The target is a DUF7716 domain-containing protein from Cobetia.

Target sequence: MSIKTYRLIDVLKGTEGLGEDDALYLPPGPWEKETTSLTWDVDDVDPDADPEAAKQLGMKYVIMIQDLDDIAKNLESQIENPSDDDYISAFIFYMENDAFIYNGS

Starting minibinder sequence: MSAEEFVALVLSPEPESEDELDRLILEIKRNRGAWRLVKARMEERGLRKFRRRDRVAAIREIAEEARAEERAA

All structures and binding effects here are predicted rather than measured, and they may be mistaken.

## Candidate 1

Q: Do isoleucine in place of Leu26, serine in place of Arg30 and alanine in place of Arg48 make the binder less effective than the reference (the best design so far, here the starting one)?

A: Yes, it is predicted to be less effective. In the reference's second helix, Leu26 rests against the target's Asp70 and Phe100, while Arg30 touches Phe100 and hydrogen-bonds to Asn74. The binder's loop residue Arg48 hydrogen-bonds to the backbone of target Asp48 and forms a salt bridge with Asp50. The candidate cannot be placed reliably on the target, so its contacts are unknown.

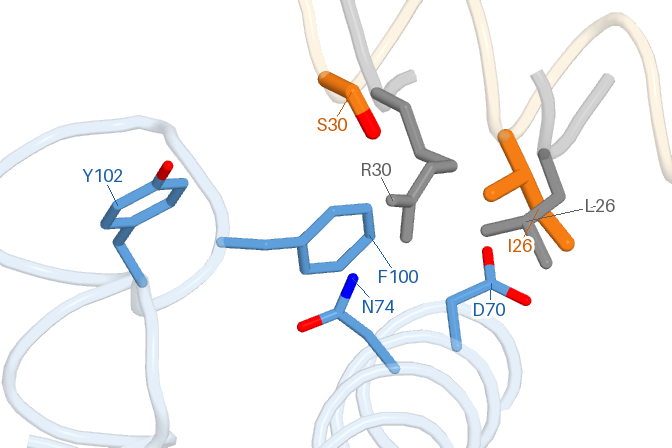
Serine replacing Arg30 and isoleucine replacing Leu26 near target Asp70, Asn74 and Phe100, with old side chains gray, new ones orange and target residues blue. These views use one predicted model apiece and draw its polar contacts as dashes; the discussion ignores those that don't recur across predictions.

## Candidate 2

Q: How would you describe the impact on binding of glutamine in place of Arg30, lysine in place of Arg48 and arginine in place of Lys49?

A: Negligible, according to the prediction, and the reference stays. Gln30 keeps target Phe100 but loses the bond to Asn74, and Lys48 keeps Asp48 but loses Asp50. Arg49 retains Lys49's contacts with target Ala49, Asp50 and Tyr61, trading Tyr25 and Val42 for Asp48. Preserving the loop's positive charge may be why it tolerates this reshuffling.

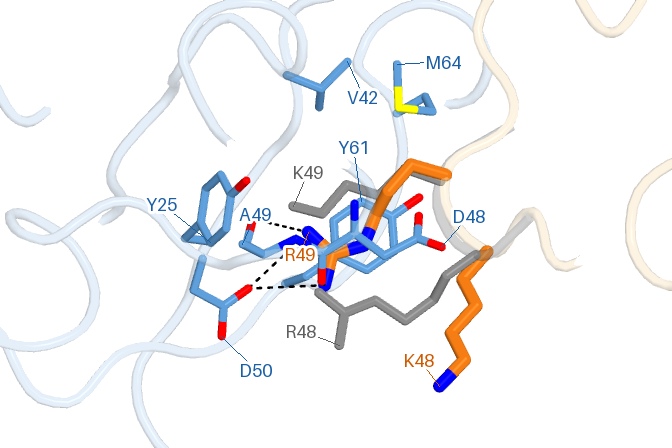
Arginine replacing Lys49 and lysine replacing Arg48 near target Tyr25, Asp48, Asp50 and Tyr61.

## Candidate 3

Q: Describe the change in predicted affinity resulting from histidine in place of Arg30 and tyrosine in place of Arg51.

A: Predicted affinity falls sharply. In the reference's loop, Arg51 lies against target Asp21 and Val42 and forms a salt bridge with Asp43. Tyrosine cannot supply that charge, a plausible cost, but no dependable complex emerges and histidine may also contribute.

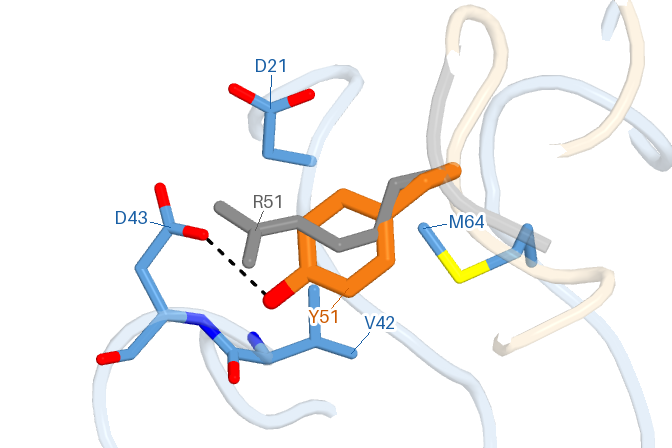
Tyrosine replacing Arg51 near target Asp21, Val42 and Asp43.

## Candidate 4

Q: Do methionine in place of Lys29, leucine in place of Arg48 and tyrosine in place of Arg51 render the binder less effective?

A: Yes, far less effective in the prediction. Lys29, in the second helix, forms salt bridges with target Asp67 and Asp70 and leans on Phe100. The candidate's binding arrangement is uncertain, but removing three positive charges that face aspartates probably suits this acidic surface poorly.

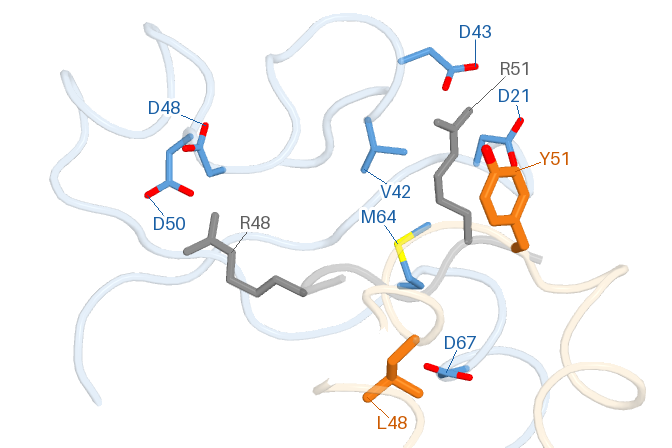
Tyrosine replacing Arg51 and leucine replacing Arg48 near target Asp21, Asp43, Asp48 and Asp50.

## Candidate 5

Q: How would you describe the impact on binding of arginine in place of Lys29 and glutamate in place of Arg51?

A: Strongly negative, as modelled, with no trustworthy complex to inspect. Glutamate could be repelled by target Asp21 and Asp43, which Arg51 contacts. Arginine preserves the charge at position 29 but is bulkier, and its separate effect is unknown.

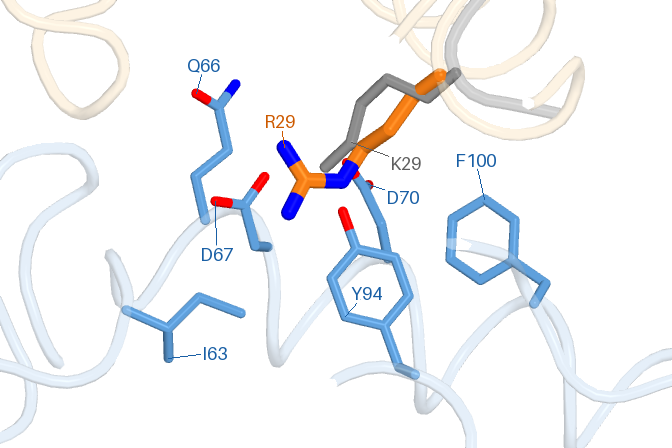
Arginine replacing Lys29, overlaid on the reference, near target Asp67, Asp70, Tyr94 and Phe100.

## Candidate 6

Q: Describe the change in predicted affinity resulting from phenylalanine in place of Leu26 and proline in place of Phe50.

A: Predicted affinity rises, and this becomes the reference. Phe26 keeps leucine's contacts with target Asp70 and Phe100 and also reaches Lys73 and Asn74, although the binder's Arg30 loses its bond to Asn74. Pro50, like the phenylalanine before it, only grazes target Tyr61 and Met64. The broad ring at 26 may cover the target's helix better, and proline may stiffen the loop; their shares cannot be separated.

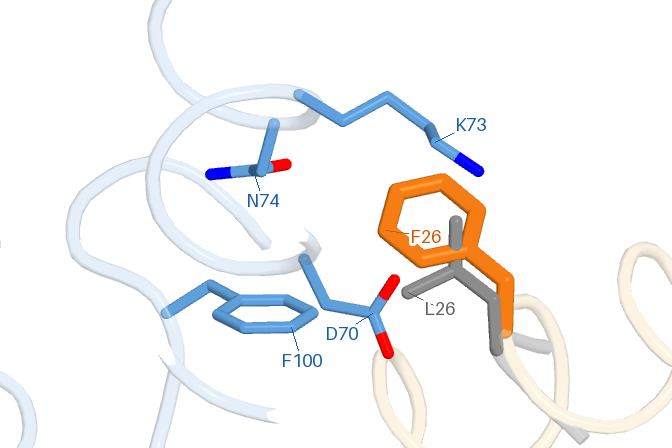
Phenylalanine replacing Leu26 near target Asp70, Lys73, Asn74 and Phe100.

## Candidate 7

Q: Do aspartate in place of Phe26 and arginine in place of Lys39 render the binder less effective?

A: Yes, it is expected to be much less effective, and its position on the target is unresolved. Aspartate removes the ring and would bring a negative charge near target Asp70. That seems likelier to hurt than arginine, which could in principle preserve the salt bridge from Lys39, in the third helix, to target Asp98.

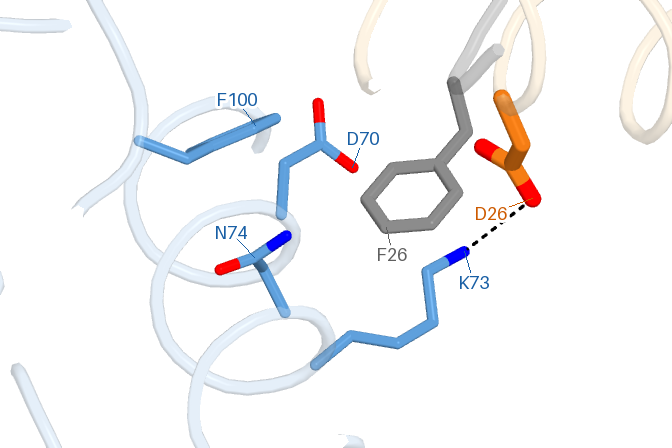
Aspartate replacing Phe26 near target Asp70, Lys73, Asn74 and Phe100.

## Candidate 8

Q: How would you describe the impact on binding of lysine in place of Glu18, glutamate in place of Arg30 and lysine in place of Arg48?

A: Positive, most likely, and all three mutations enter the reference. Glu18, in the second helix, had no lasting target contact, whereas Lys18 forms a salt bridge with target Glu20, as the binder's Arg52 now does too. Glu30 touches target Phe100 just as arginine did. Arg48 only brushed target Tyr61 in the preceding reference, while Lys48 hydrogen-bonds to it through its own backbone. Better charge matching around Glu20 is a plausible, unisolated explanation.

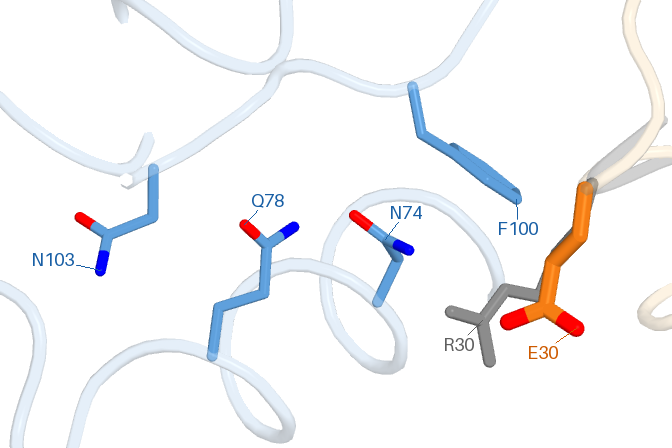
Glutamate replacing Arg30 near target Asn74, Gln78, Phe100 and Asn103.

## Candidate 9

Q: Describe the change in predicted affinity resulting from leucine in place of Ile25, phenylalanine in place of Lys29 and methionine in place of Arg51.

A: Predicted affinity falls. Phe29 lies against target Asp67, Asp70, Tyr94 and Phe100, and Met51 against Asp21, Val42 and Asp43, but both old side chains' salt bridges are gone. Leu25 loses isoleucine's faint touch on target Asp70, and the binder's Phe26 loses Phe100. Nonpolar contact appears a poor substitute for charge pairing at these aspartates.

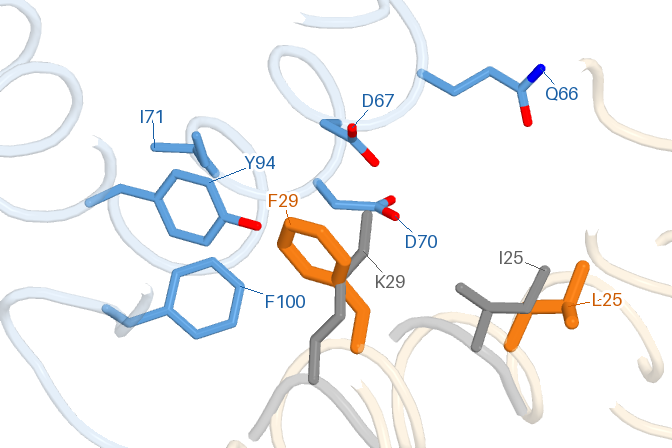
Phenylalanine replacing Lys29 and leucine replacing Ile25 near target Asp67, Asp70, Tyr94 and Phe100.

## Candidate 10

Q: Do tyrosine in place of Phe26 and aspartate in place of Glu30 render the binder less effective?

A: Yes, less effective by prediction. Tyr26 keeps the ring's contacts and adds a hydrogen bond to target Asn74, while Asp30 still touches Phe100. The binder's Arg52 trades its salt bridge with target Glu20 for a backbone hydrogen bond to Asp21. The local contacts do not explain the decline.

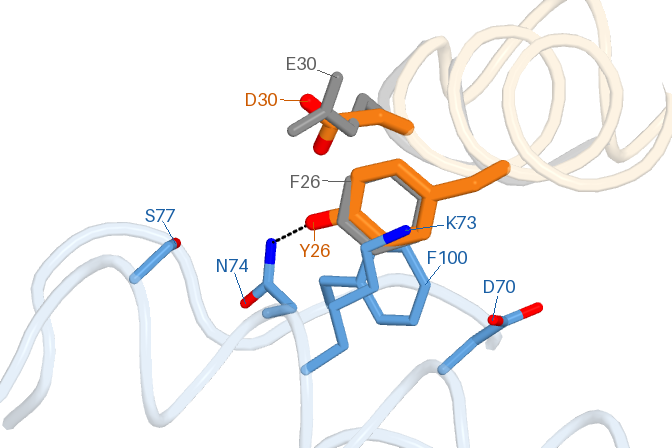
Tyrosine replacing Phe26 and aspartate replacing Glu30 near target Lys73, Asn74 and Phe100.

## Candidate 11

Q: How would you describe the impact on binding of tyrosine in place of Lys18 and methionine in place of Pro50?

A: Very negative, the prediction suggests. Tyr18 offers target Glu20 a hydrogen bond where lysine made a salt bridge. Met50 only skims target Val42, Met64 and Gln66, and the binder's neighboring Arg51 shifts off Val42. Lost charge pairing, a looser loop or both could be responsible.

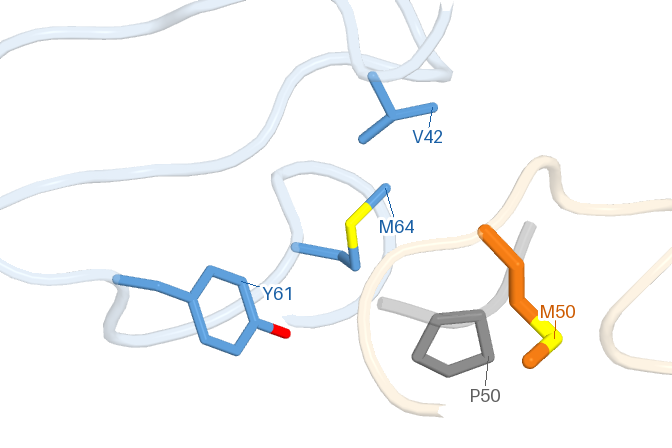
Methionine replacing Pro50 near target Val42, Tyr61 and Met64.

## Candidate 12

Q: Describe the change in predicted affinity resulting from valine in place of Leu24 and isoleucine in place of Lys39.

A: Predicted affinity rises greatly, and both mutations join the reference. Position 24, in the second helix, has no persistent target contact before or after. Ile39 stays against target Asp98 but gives up lysine's salt bridge, which is apparently dispensable. The contacts do not account for the gain; a change in the binder's own packing is one possibility.

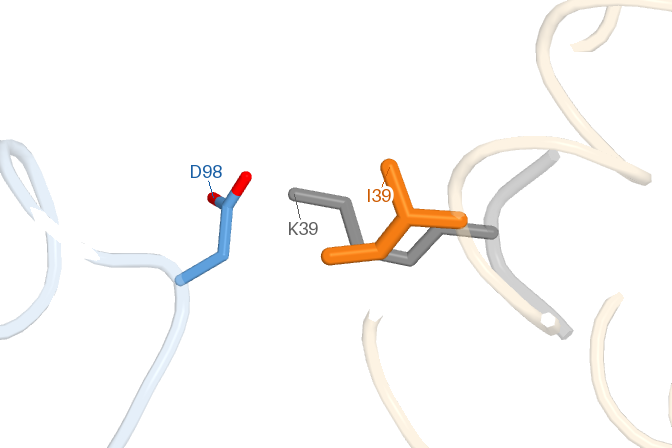
Isoleucine replacing Lys39 beside target Asp98.

## Candidate 13

Q: Do valine in place of Ile25, glutamine in place of Arg32 and glutamate in place of Arg67 render the binder less effective?

A: Yes, it is computed to be less effective. Arg32, in the third helix, hydrogen-bonds to target Asn97 and touches Ala99; Gln32 keeps only Ala99. Val25 grazes target Asp70 as isoleucine did, and the binder's position 67, in the fourth helix, has no regular partner either way. Losing positive charge near an acidic target may contribute.

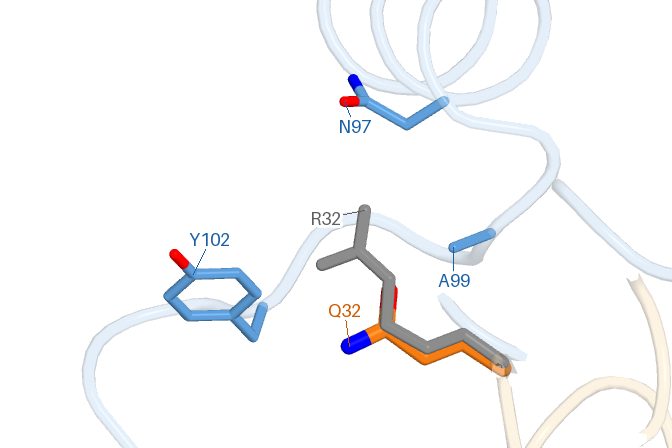
Glutamine replacing Arg32 near target Asn97, Ala99 and Tyr102.

## Candidate 14

Q: How would you describe the impact on binding of glutamine in place of Arg32 and alanine in place of Glu64?

A: Negative, most likely. This time Gln32 hydrogen-bonds to the backbone of target Asn97 and still touches Ala99, while position 64, in the fourth helix, makes no stable target contact with either residue. The binder's Arg36 even gains a salt bridge with target Asp98. Arginine's charge or reach at 32 may matter more than the hydrogen bond alone.

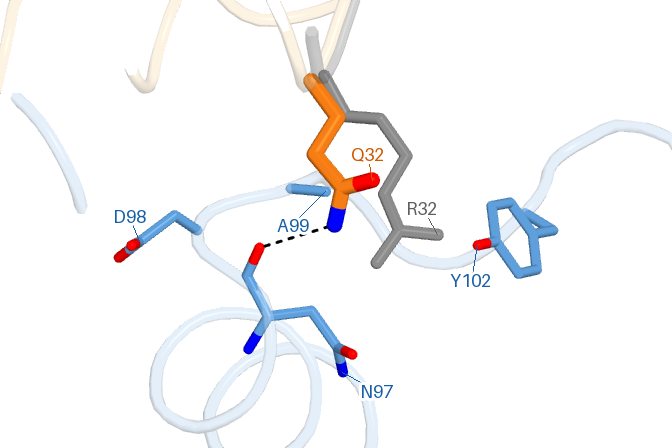
Glutamine replacing Arg32 near target Asn97, Asp98 and Ala99.

## Candidate 15

Q: Describe the change in predicted affinity resulting from valine in place of Ile25 and arginine in place of Glu69.

A: Predicted affinity falls. Val25 again just brushes target Asp70, and position 69, in the fourth helix, has no consistent target partner before or after. The binder's Arg52 and Arg55 gain contacts, so the interface offers no clear explanation. Isoleucine may support the binder's fold better.

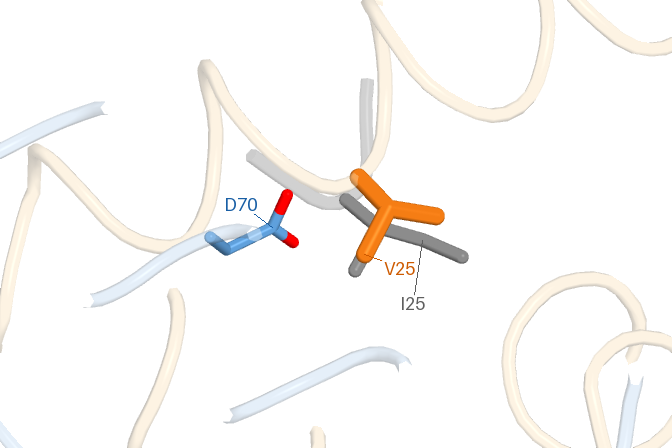
Valine replacing Ile25 near target Asp70.

## Candidate 16

Q: Do valine in place of Ile25 and glutamine in place of Arg32 render the binder less effective?

A: Yes, the prediction makes it less effective. Val25 keeps the light touch on target Asp70, and Gln32 contacts Ala99 and the backbone of Asn97. Each mutation also appears in an unfavorable candidate without the other, which casts suspicion on both, though neither is tested alone.

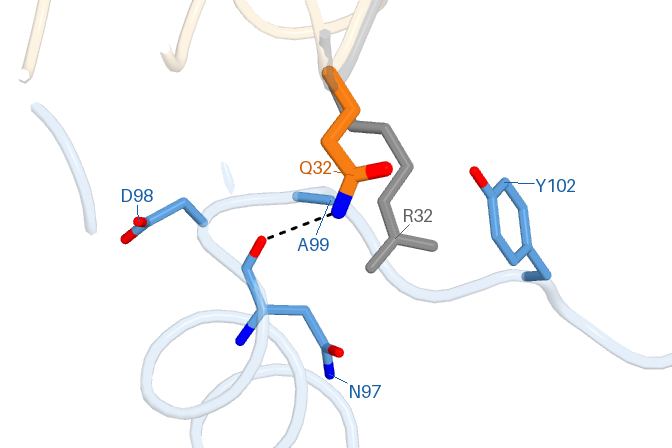
Glutamine replacing Arg32 near target Asn97, Asp98, Ala99 and Tyr102.

## The overall best design

Candidate 12 is the best, with a confidently modelled interface and predicted binding far better than the starting design's. It carries Lys18, Val24, Phe26, Glu30, Ile39, Lys48 and Pro50.

Final sequence: MSAEEFVALVLSPEPESKDELDRVIFEIKENRGAWRLVIARMEERGLKKPRRRDRVAAIREIAEEARAEERAA

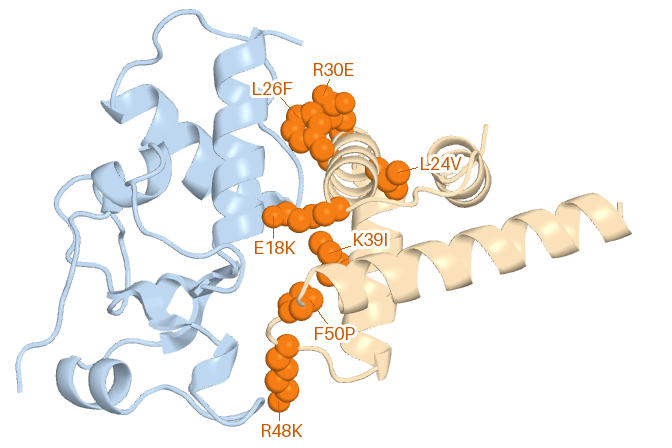
The whole final complex, with the target pale blue, the binder pale orange and side chains that differ from the start as orange spheres.

## What this target wants

The predictions favor positive side chains facing the target's acidic residues: Lys18 and Arg52 at Glu20, Lys29 at Asp67 and Asp70, Lys49 at Asp50, Arg51 at Asp43, and Arg55 at Asp67. They also favor phenylalanine at binder position 26, covering target Asp70, Lys73, Asn74 and Phe100, with Glu30 alongside Phe100. In the binder's third helix, Arg32 and Arg36 hydrogen-bond to target Asn97, Trp35 bonds to Tyr94, and an uncharged Ile39 suffices against Asp98. Ile25 and Pro50 seem worth keeping despite little contact.

The predictions disfavor candidates that remove the positive charge at 18, 29, 32 or 51, or put aspartate or tyrosine at 26, although these mutations always come with others. Additional contacts alone do not ensure better predicted binding.